Scientist: The target is a phage tail terminator protein from Microbacterium: MNDDQLTDRLCELLGLVPTFVWETDPDAVIPPGSVEIFYGAIPPEADRAIGVRVYGISSDNENTVRGRRAQLRTRGRRGSKNDADQIASTARTFLTGIVRRNGISSITDPSFSLLGDDGNGRQERTDNFTVILDNLEAFS

The starting design is an 83-residue minibinder: MSNLEKFIELLAKFFRAKSDEEKISYLQEIFNNFFINGRYKLSREELKKVREVIEEKKKKHPGDEYKQEGAKKMIKLIDRKLQ

The two are predicted to dock like this:
């Protein structure tokens, strides 16, 4: 599984969360108040959002485990102190509990950084994960 | 217990759940077992039956956004399998 395929897969998984929306059709109507999922950067106009990036390779040659590093960048609604934290907590719980097979063995080792206000009253944070690929998928 | 009965039991737990943590947990179990991992396969007719049950339960919980959206996600996945 290539990094772009893994990023797409993570976006699709996040799109299964109630109130999260992974929509690739630019003409689709997004319900108000939804958390929008983006491949890569969050556009400036999106408030409640998660941007997904695969940004590194983590491997352990001695245990045949093939790891990748993934980051969720989360932005909360304007004027809320804790919306980004609540969105990120939901995303973390869902990802770390849902993945078992289908090219991904597990998602583990969550860590985060608080980025603060983006200058527009929207809090931002990053949450980073190790994604362990199935051995066959690791030889992409 | 049949795969259909397993799915319907998990649906009952999801729709009875009171906390978002419990709702997420039951929904995760449904997605893992019936859609993502394919552990429990359902026939085309069983998928149609589950779809009907989800629609009925969705109607009984009109004020619960999490149950509404969770039901929509499950229906979307079922419709992809029926395609």
């Amino acid at each position: 599984m290539n990094d772009d395929q893994l990023t797409d897969r993570l976006c699709e998984l996040l799109g299964l969360v109630p109130t999260f929306v992974w929509e690739t059709d630019p003409d689709a109507v997004i319900p108000p108040g939804s958390v929008e999922i983006f491949y890569g950067a969050i556009p400036p106009e999106a408030d409640r959002a998660i941007g997904v990036r695969v940004y590194g390779i983590s491997s352990d040659n001695e245990n045949t485990v093939r790891g990748r590093r993934a980051q969720l960048r989360t932005r909360g609604r304007r004027g809320s102190k804790n919306d980004a934290d609540q969105i990120a907590s939901t995303a973390r719980t869902f990802l770390t509990g849902i993945v078992r097979r289908n090219g991904i063995s597990s998602i583990t080792d969550p860590s985060f950084s608080l980025l603060g206000d983006d200058g527009n009253g929207r809090q931002e944070r990053t949450d980073n994960f190790t994604v362990i690929l199935d051995n066959l998928e690791a030889f992409s | 217990m049949s795969n259909l009965e397993k799915f319907i039991e998990l649906l009952a737990k999801f729709f009875r759940a009171k906390s978002d943590e419990e709702k997420i947990s039951y929904l995760q179990e449904i997605f893992n077992n019936f859609f993502i991992n394919g552990r429990y396969k359902l026939s085309r007719e069983e998928l149609k039956k589950v779809r009907e049950v989800i629609e009925e339960k969705k109607k009984k919980h009109p004020g619960d956004e999490y149950k509404q959206e969770g039901a929509k996600k499950m229906i979307k996945l079922i419709d992809r399998k029926l395609q």

How does it sit?

Colleague: The structures and binding effects here all come from prediction, not laboratory measurement. The binder's second helix lies against target Leu13, Leu16, Phe94, Gly97 and Ile98. Its fourth helix meets the target stretch from Gly15 to Phe20. This design is our first reference.

Scientist: Does N37L/E65G make the binder stick better?

Colleague: No, predicted binding is worse. Binder Asn37, in a loop, hydrogen-bonds to the target's Arg101 backbone, and Glu65 touches target Thr19. Leucine's side chain cannot make that bond and glycine has none, but the variant's placement is too uncertain to apportion blame.

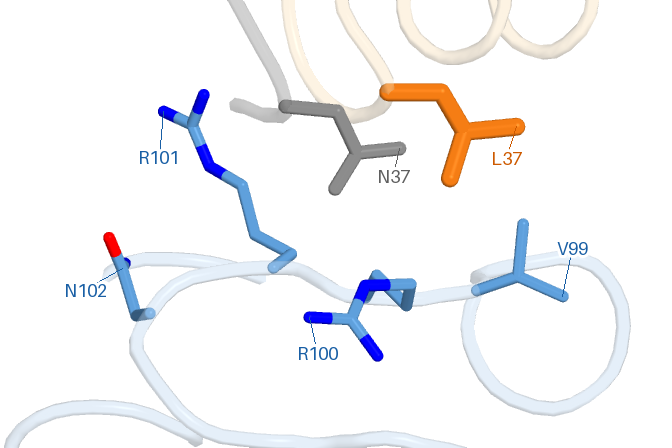
N37L is shown near target Arg100 and Arg101, with the old side chain gray, the new one orange and target residues blue. Throughout, dashed lines are the polar contacts of just the one model drawn; the text follows the consensus of the predictions, so the two can differ.

Scientist: Would N32D/Y66D bind any differently?

Colleague: Yes, far more weakly in the model, with no reliable placement. Binder Asn32 hydrogen-bonds to the backbone of target Gly97 and Ile98, while Tyr66 rests on target Pro18. Aspartate lacks both the amide donor and the ring, so either loss could matter.

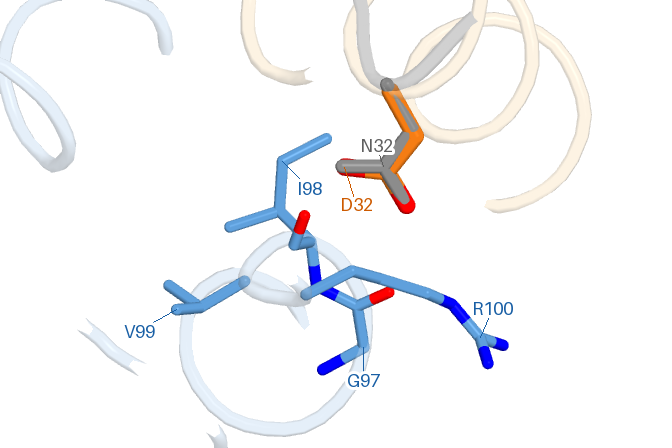
N32D is shown near target Gly97 and Ile98, with the variant laid onto the earlier pose.

Scientist: Is E69D harmful or helpful?

Colleague: Helpful, the prediction suggests. On the fourth helix, binder Glu69 touches target Pro18 and Thr19. Aspartate keeps the Pro18 contact and adds a hydrogen bond to the Thr19 backbone, perhaps because its shorter reach positions the carboxylate better. Binder Asn32 loses its bond to target Gly97, but this becomes the reference.

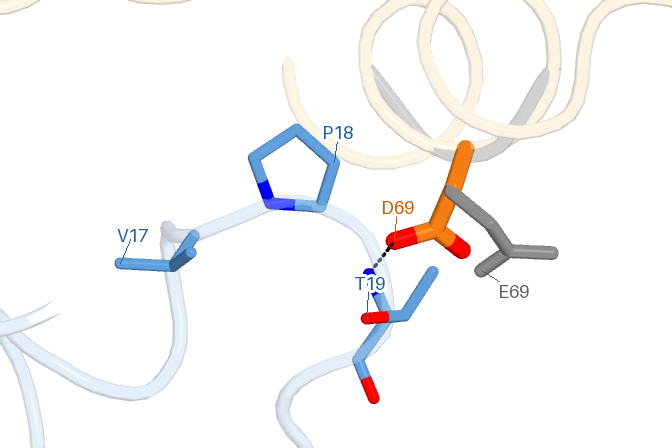
E69D is shown beside target Pro18 and Thr19.

Scientist: Does E65Q/K73E lose or gain affinity?

Colleague: It loses a great deal of predicted affinity, and no dependable pose emerges. Binder Lys73 hydrogen-bonds to the backbone of target Gly15, Val17 and Phe20. Glutamate cannot donate to carbonyl oxygens, a likely problem, though the change at 65, beside target Thr19, may contribute.

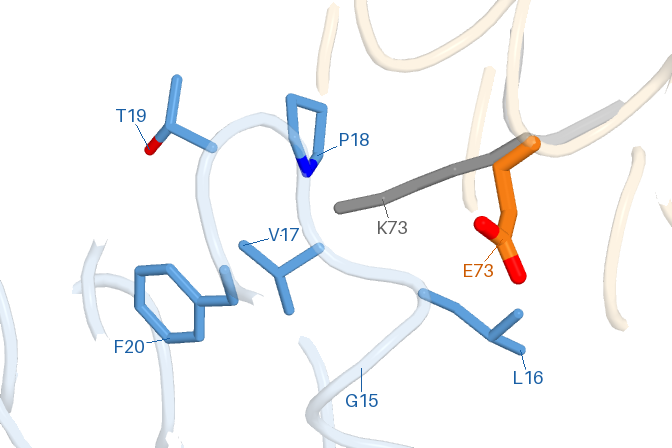
K73E is shown near target Gly15 through Phe20, with the variant laid onto the earlier pose.

Scientist: Tell me if F31S/K73N compromises binding.

Colleague: Yes, severely, according to the model, which cannot settle on a pose. Binder Phe31 covers target Leu16 and Phe94, and serine offers little nonpolar surface. Asparagine can donate hydrogen bonds but may not reach as lysine does.

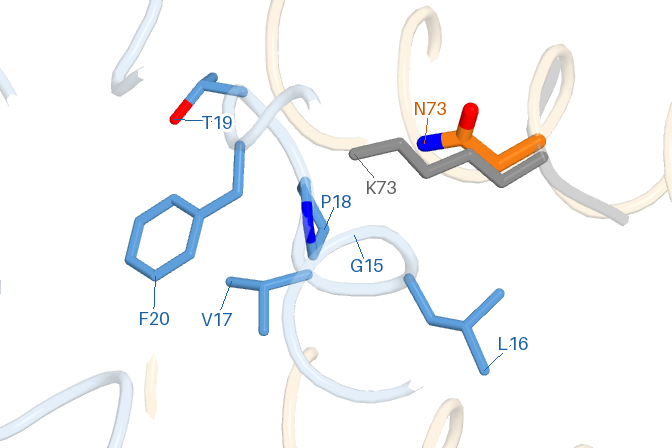
K73N is shown near target Gly15 through Phe20, with the variant laid onto the earlier pose.

Scientist: Does Y66N/L77F improve the grip?

Colleague: No, computed binding is much worse and the placement unclear. Asparagine removes the binder's ring from target Pro18. Binder Leu77 touches target Leu16, where bulkier phenylalanine might crowd the fit.

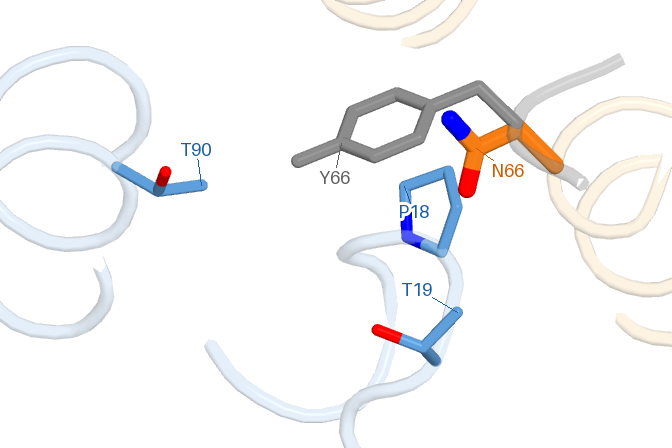
Y66N is shown near target Pro18 and Thr19.

Scientist: Would Y66E alone make a difference?

Colleague: Yes, it is predicted to bind more weakly, without a trustworthy pose. This isolates binder Tyr66. Aromatic rings stack well against proline, so a flexible, charged glutamate is probably a poorer partner for target Pro18.

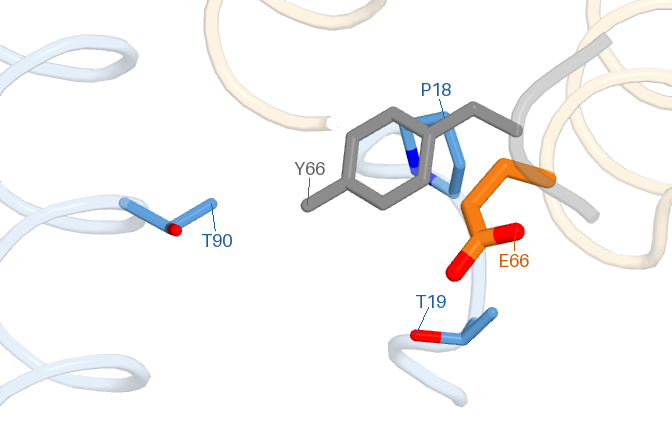
Y66E is shown near target Pro18 and Thr19.

Scientist: Does D69N/K73V help or harm?

Colleague: It appears very harmful in the prediction, and the binding position becomes uncertain. Asparagine might still bond to target Thr19 as Asp69 does, but valine cannot replace binder Lys73's hydrogen bonds. The two effects cannot be separated.

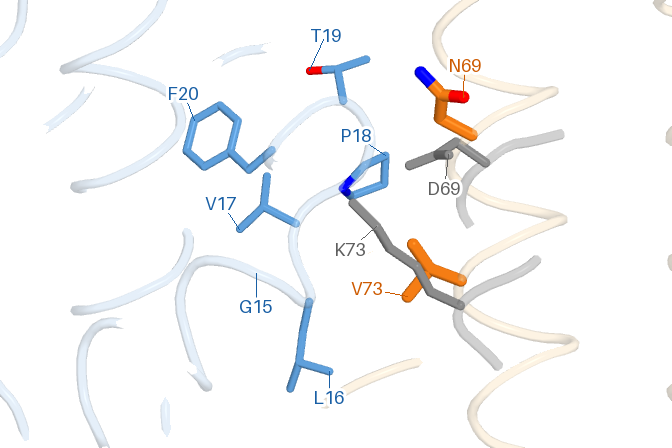
K73V and D69N are shown near target Gly15 through Phe20.

Scientist: Is affinity gained or lost with I24H/L77E?

Colleague: Much is lost in the model, along with any clear pose. Binder Ile24 only grazes target Thr90 and Phe94, and Leu77 meets target Leu16. Both replacements are more polar, which may suit these nonpolar contacts poorly.

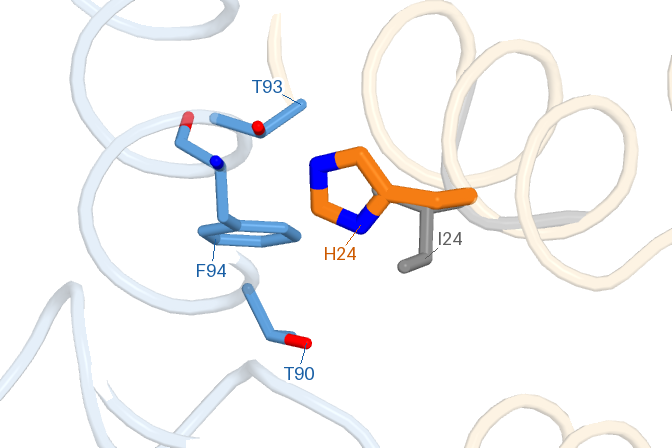
I24H is shown near target Thr90, Thr93 and Phe94, with the variant laid onto the earlier pose.

Scientist: Does D69V compromise binding?

Colleague: Yes, predicted binding falls sharply, leaving the placement doubtful. Valine's side chain cannot make binder Asp69's hydrogen bond to target Thr19, and its branching is less favorable in a helix. This position seems to prefer a polar group.

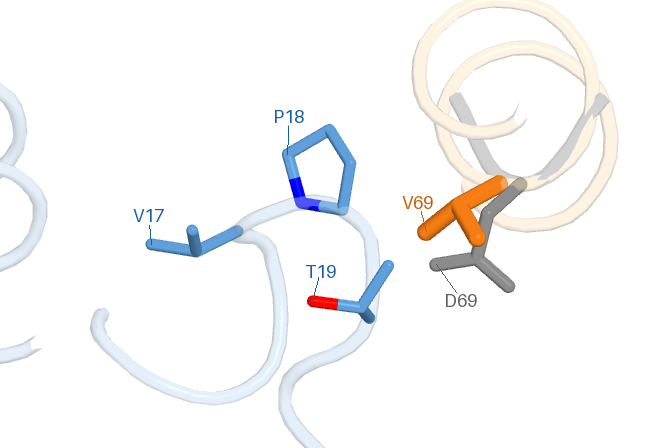
D69V is shown near target Pro18 and Thr19, with the variant laid onto the earlier pose.

Scientist: Does E65H/K73G stick better?

Colleague: No, it is expected to bind worse, and it sits differently. Binder His65 has no stable contact, whereas glutamate touches target Thr19. Gly73 merely brushes target Val29, with all the lysine's bonds gone. Those bonds plausibly help fix the binder's orientation.

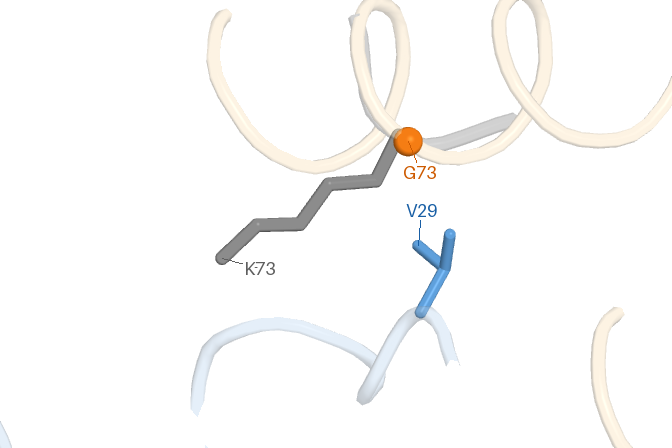
K73G is shown near target Val29, with the old binder laid onto the new pose.

Scientist: Would L27R/I36V alter binding?

Colleague: Yes, the model makes it far weaker and cannot place it reliably. Binder Leu27 touches target Pro18, and Ile36 reaches target Leu13, Ile98 and Asn102. Arginine brings charge to a nonpolar contact and valine shortens the reach, so either could be responsible.

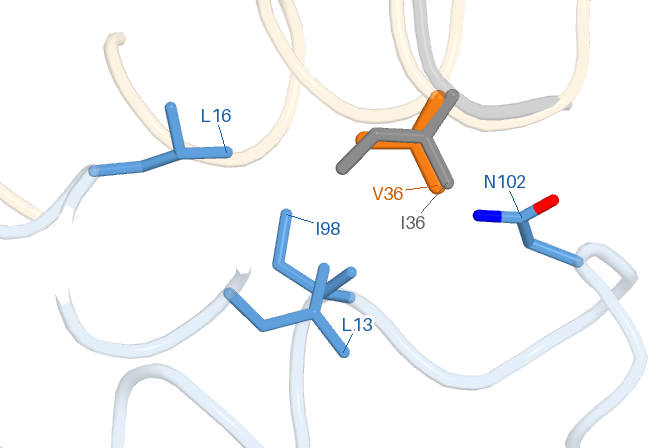
I36V is shown near target Leu13 and Ile98, with the variant laid onto the earlier pose.

Scientist: Is I24L/L27Y helpful or harmful?

Colleague: Helpful, by the prediction. Binder Leu24 settles against target Thr90 and Thr93, where isoleucine makes only glancing contact. Tyr27 keeps target Pro18, adds Phe94 and hydrogen-bonds to the Leu16 backbone, linking both target patches. Binder Asn32 regains its bond to target Gly97, while binder Glu65 and Lys73 lose some close contact. Either change may drive the gain, and both enter the reference.

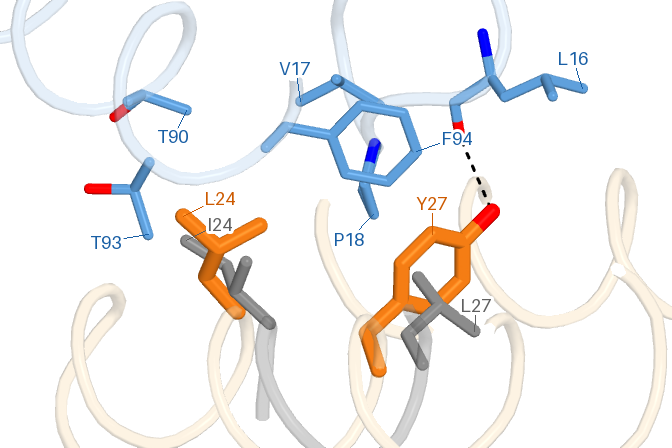
I24L and L27Y are shown with target Leu16, Pro18, Thr90, Thr93 and Phe94.

Scientist: Does Q28I/N32A lose or gain affinity?

Colleague: It gains a great deal of predicted affinity. Binder Ile28 keeps glutamine's contacts with target Phe94 and Gly97 and adds Thr93. Ala32 gives up the Gly97 hydrogen bond and only skims that surface. Binder Tyr27 now also leans on target Leu16, and Ile36 on Phe139, while Ile36 leaves target Arg101 and Tyr66 leaves Thr19. A snugger nonpolar fit may outweigh the lost bond, though neither change is isolated. This is the new reference.

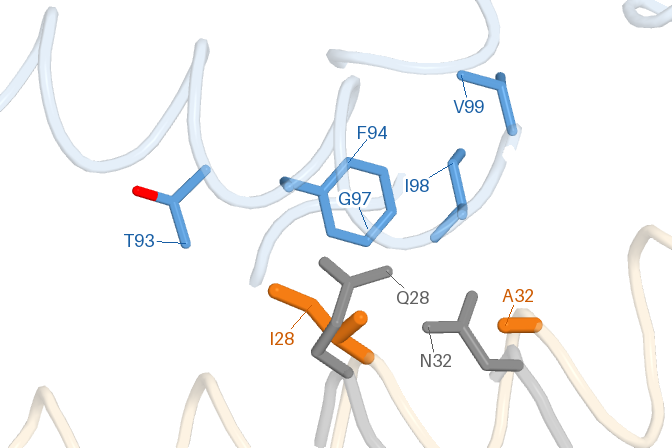
Q28I and N32A are shown with target Thr93, Phe94, Gly97 and Ile98.

Scientist: Tell me whether L24Q/K73R compromises binding.

Colleague: Yes, heavily, in the prediction. Binder Gln24 gains a hydrogen bond to the target's Thr90 backbone but loses leucine's contact with Phe94. Arg73 keeps lysine's backbone bonds, trading contact with target Leu16 for Val17 and Pro18. Those lost nonpolar contacts may matter, but they don't clearly explain so large a drop.

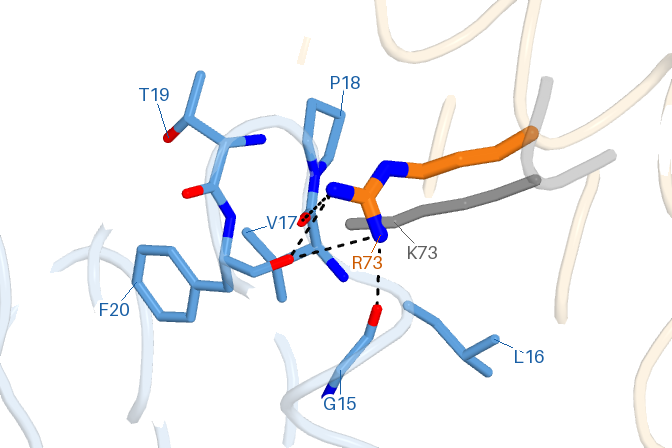
K73R is shown with target Gly15 through Phe20.

Scientist: Does E65S/D69R make it stick better?

Colleague: No, predicted binding stays roughly where it is. Binder Ser65 loses glutamate's faint contacts with target Thr19 and Pro32. Arg69 keeps a backbone bond to target Thr19, adds bonds to Pro18 and Ser34, and touches Pro31. The extra contacts bring no net gain, so the reference stands, but position 69 evidently need not be acidic.

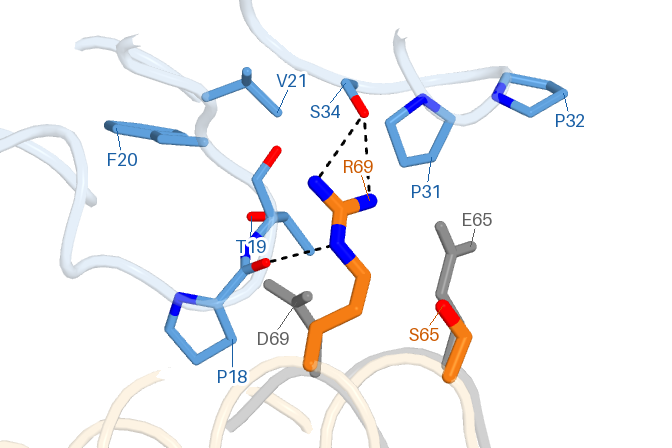
D69R and E65S are shown with target Pro18, Thr19, Pro31, Pro32 and Ser34.

Scientist: Would F31Y/Y66L bind differently?

Colleague: Yes, far more weakly in the model. Binder Tyr31 still meets target Leu16, and Leu66 still meets Pro18, so the contacts alone don't explain it. Burying a hydroxyl at 31 or losing the ring at 66 could be costly.

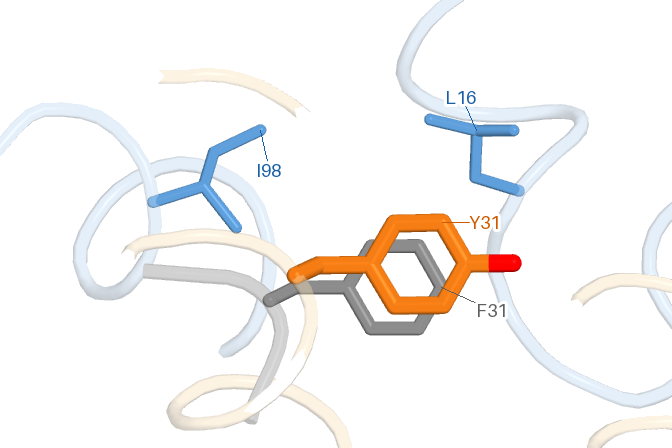
F31Y is shown beside target Leu16 and Ile98.

Scientist: Which design is best overall?

Colleague: The one carrying I24L/L27Y/Q28I/N32A/E69D, which is predicted to bind far better than the start, with a confidently modelled interface: MSNLEKFIELLAKFFRAKSDEEKLSYYIEIFANFFINGRYKLSREELKKVREVIEEKKKKHPGDEYKQDGAKKMIKLIDRKLQ

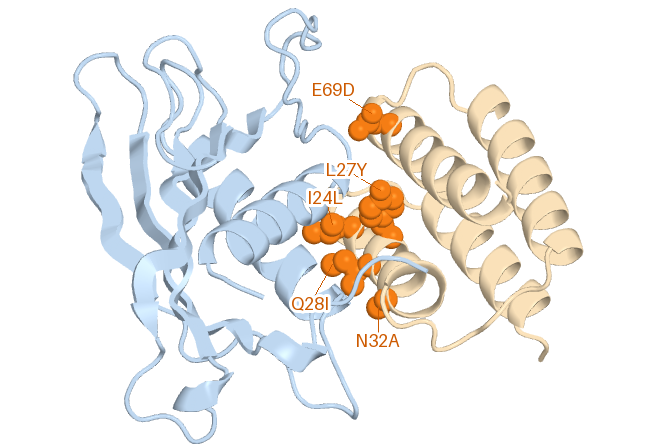
The final complex shows the target in pale blue, the binder in pale orange and side chains differing from the start as orange spheres.

Scientist: What does this target want from a binder?

Colleague: The predictions favor a largely nonpolar second helix. Binder Leu24 and Ile28 cover the target surface from Thr90 to Gly97, with a small alanine at 32. Phe31 meets target Leu16, Ile36 meets Ile98 and Phe139, and Tyr27 bridges Leu16, Pro18 and Phe94.

On the fourth helix, they favor an aromatic ring at 66 against target Pro18, a side chain at 69 that bonds to the Thr19 backbone, and lysine at 73 bonding to the backbone of Gly15, Val17 and Phe20.

They argue against glutamate at 66 and valine at 69. Replacing Lys73 or putting strongly polar groups on the nonpolar contacts also looks unfavorable, though that evidence mostly comes from paired changes. Extra hydrogen bonds alone do not ensure better predicted binding.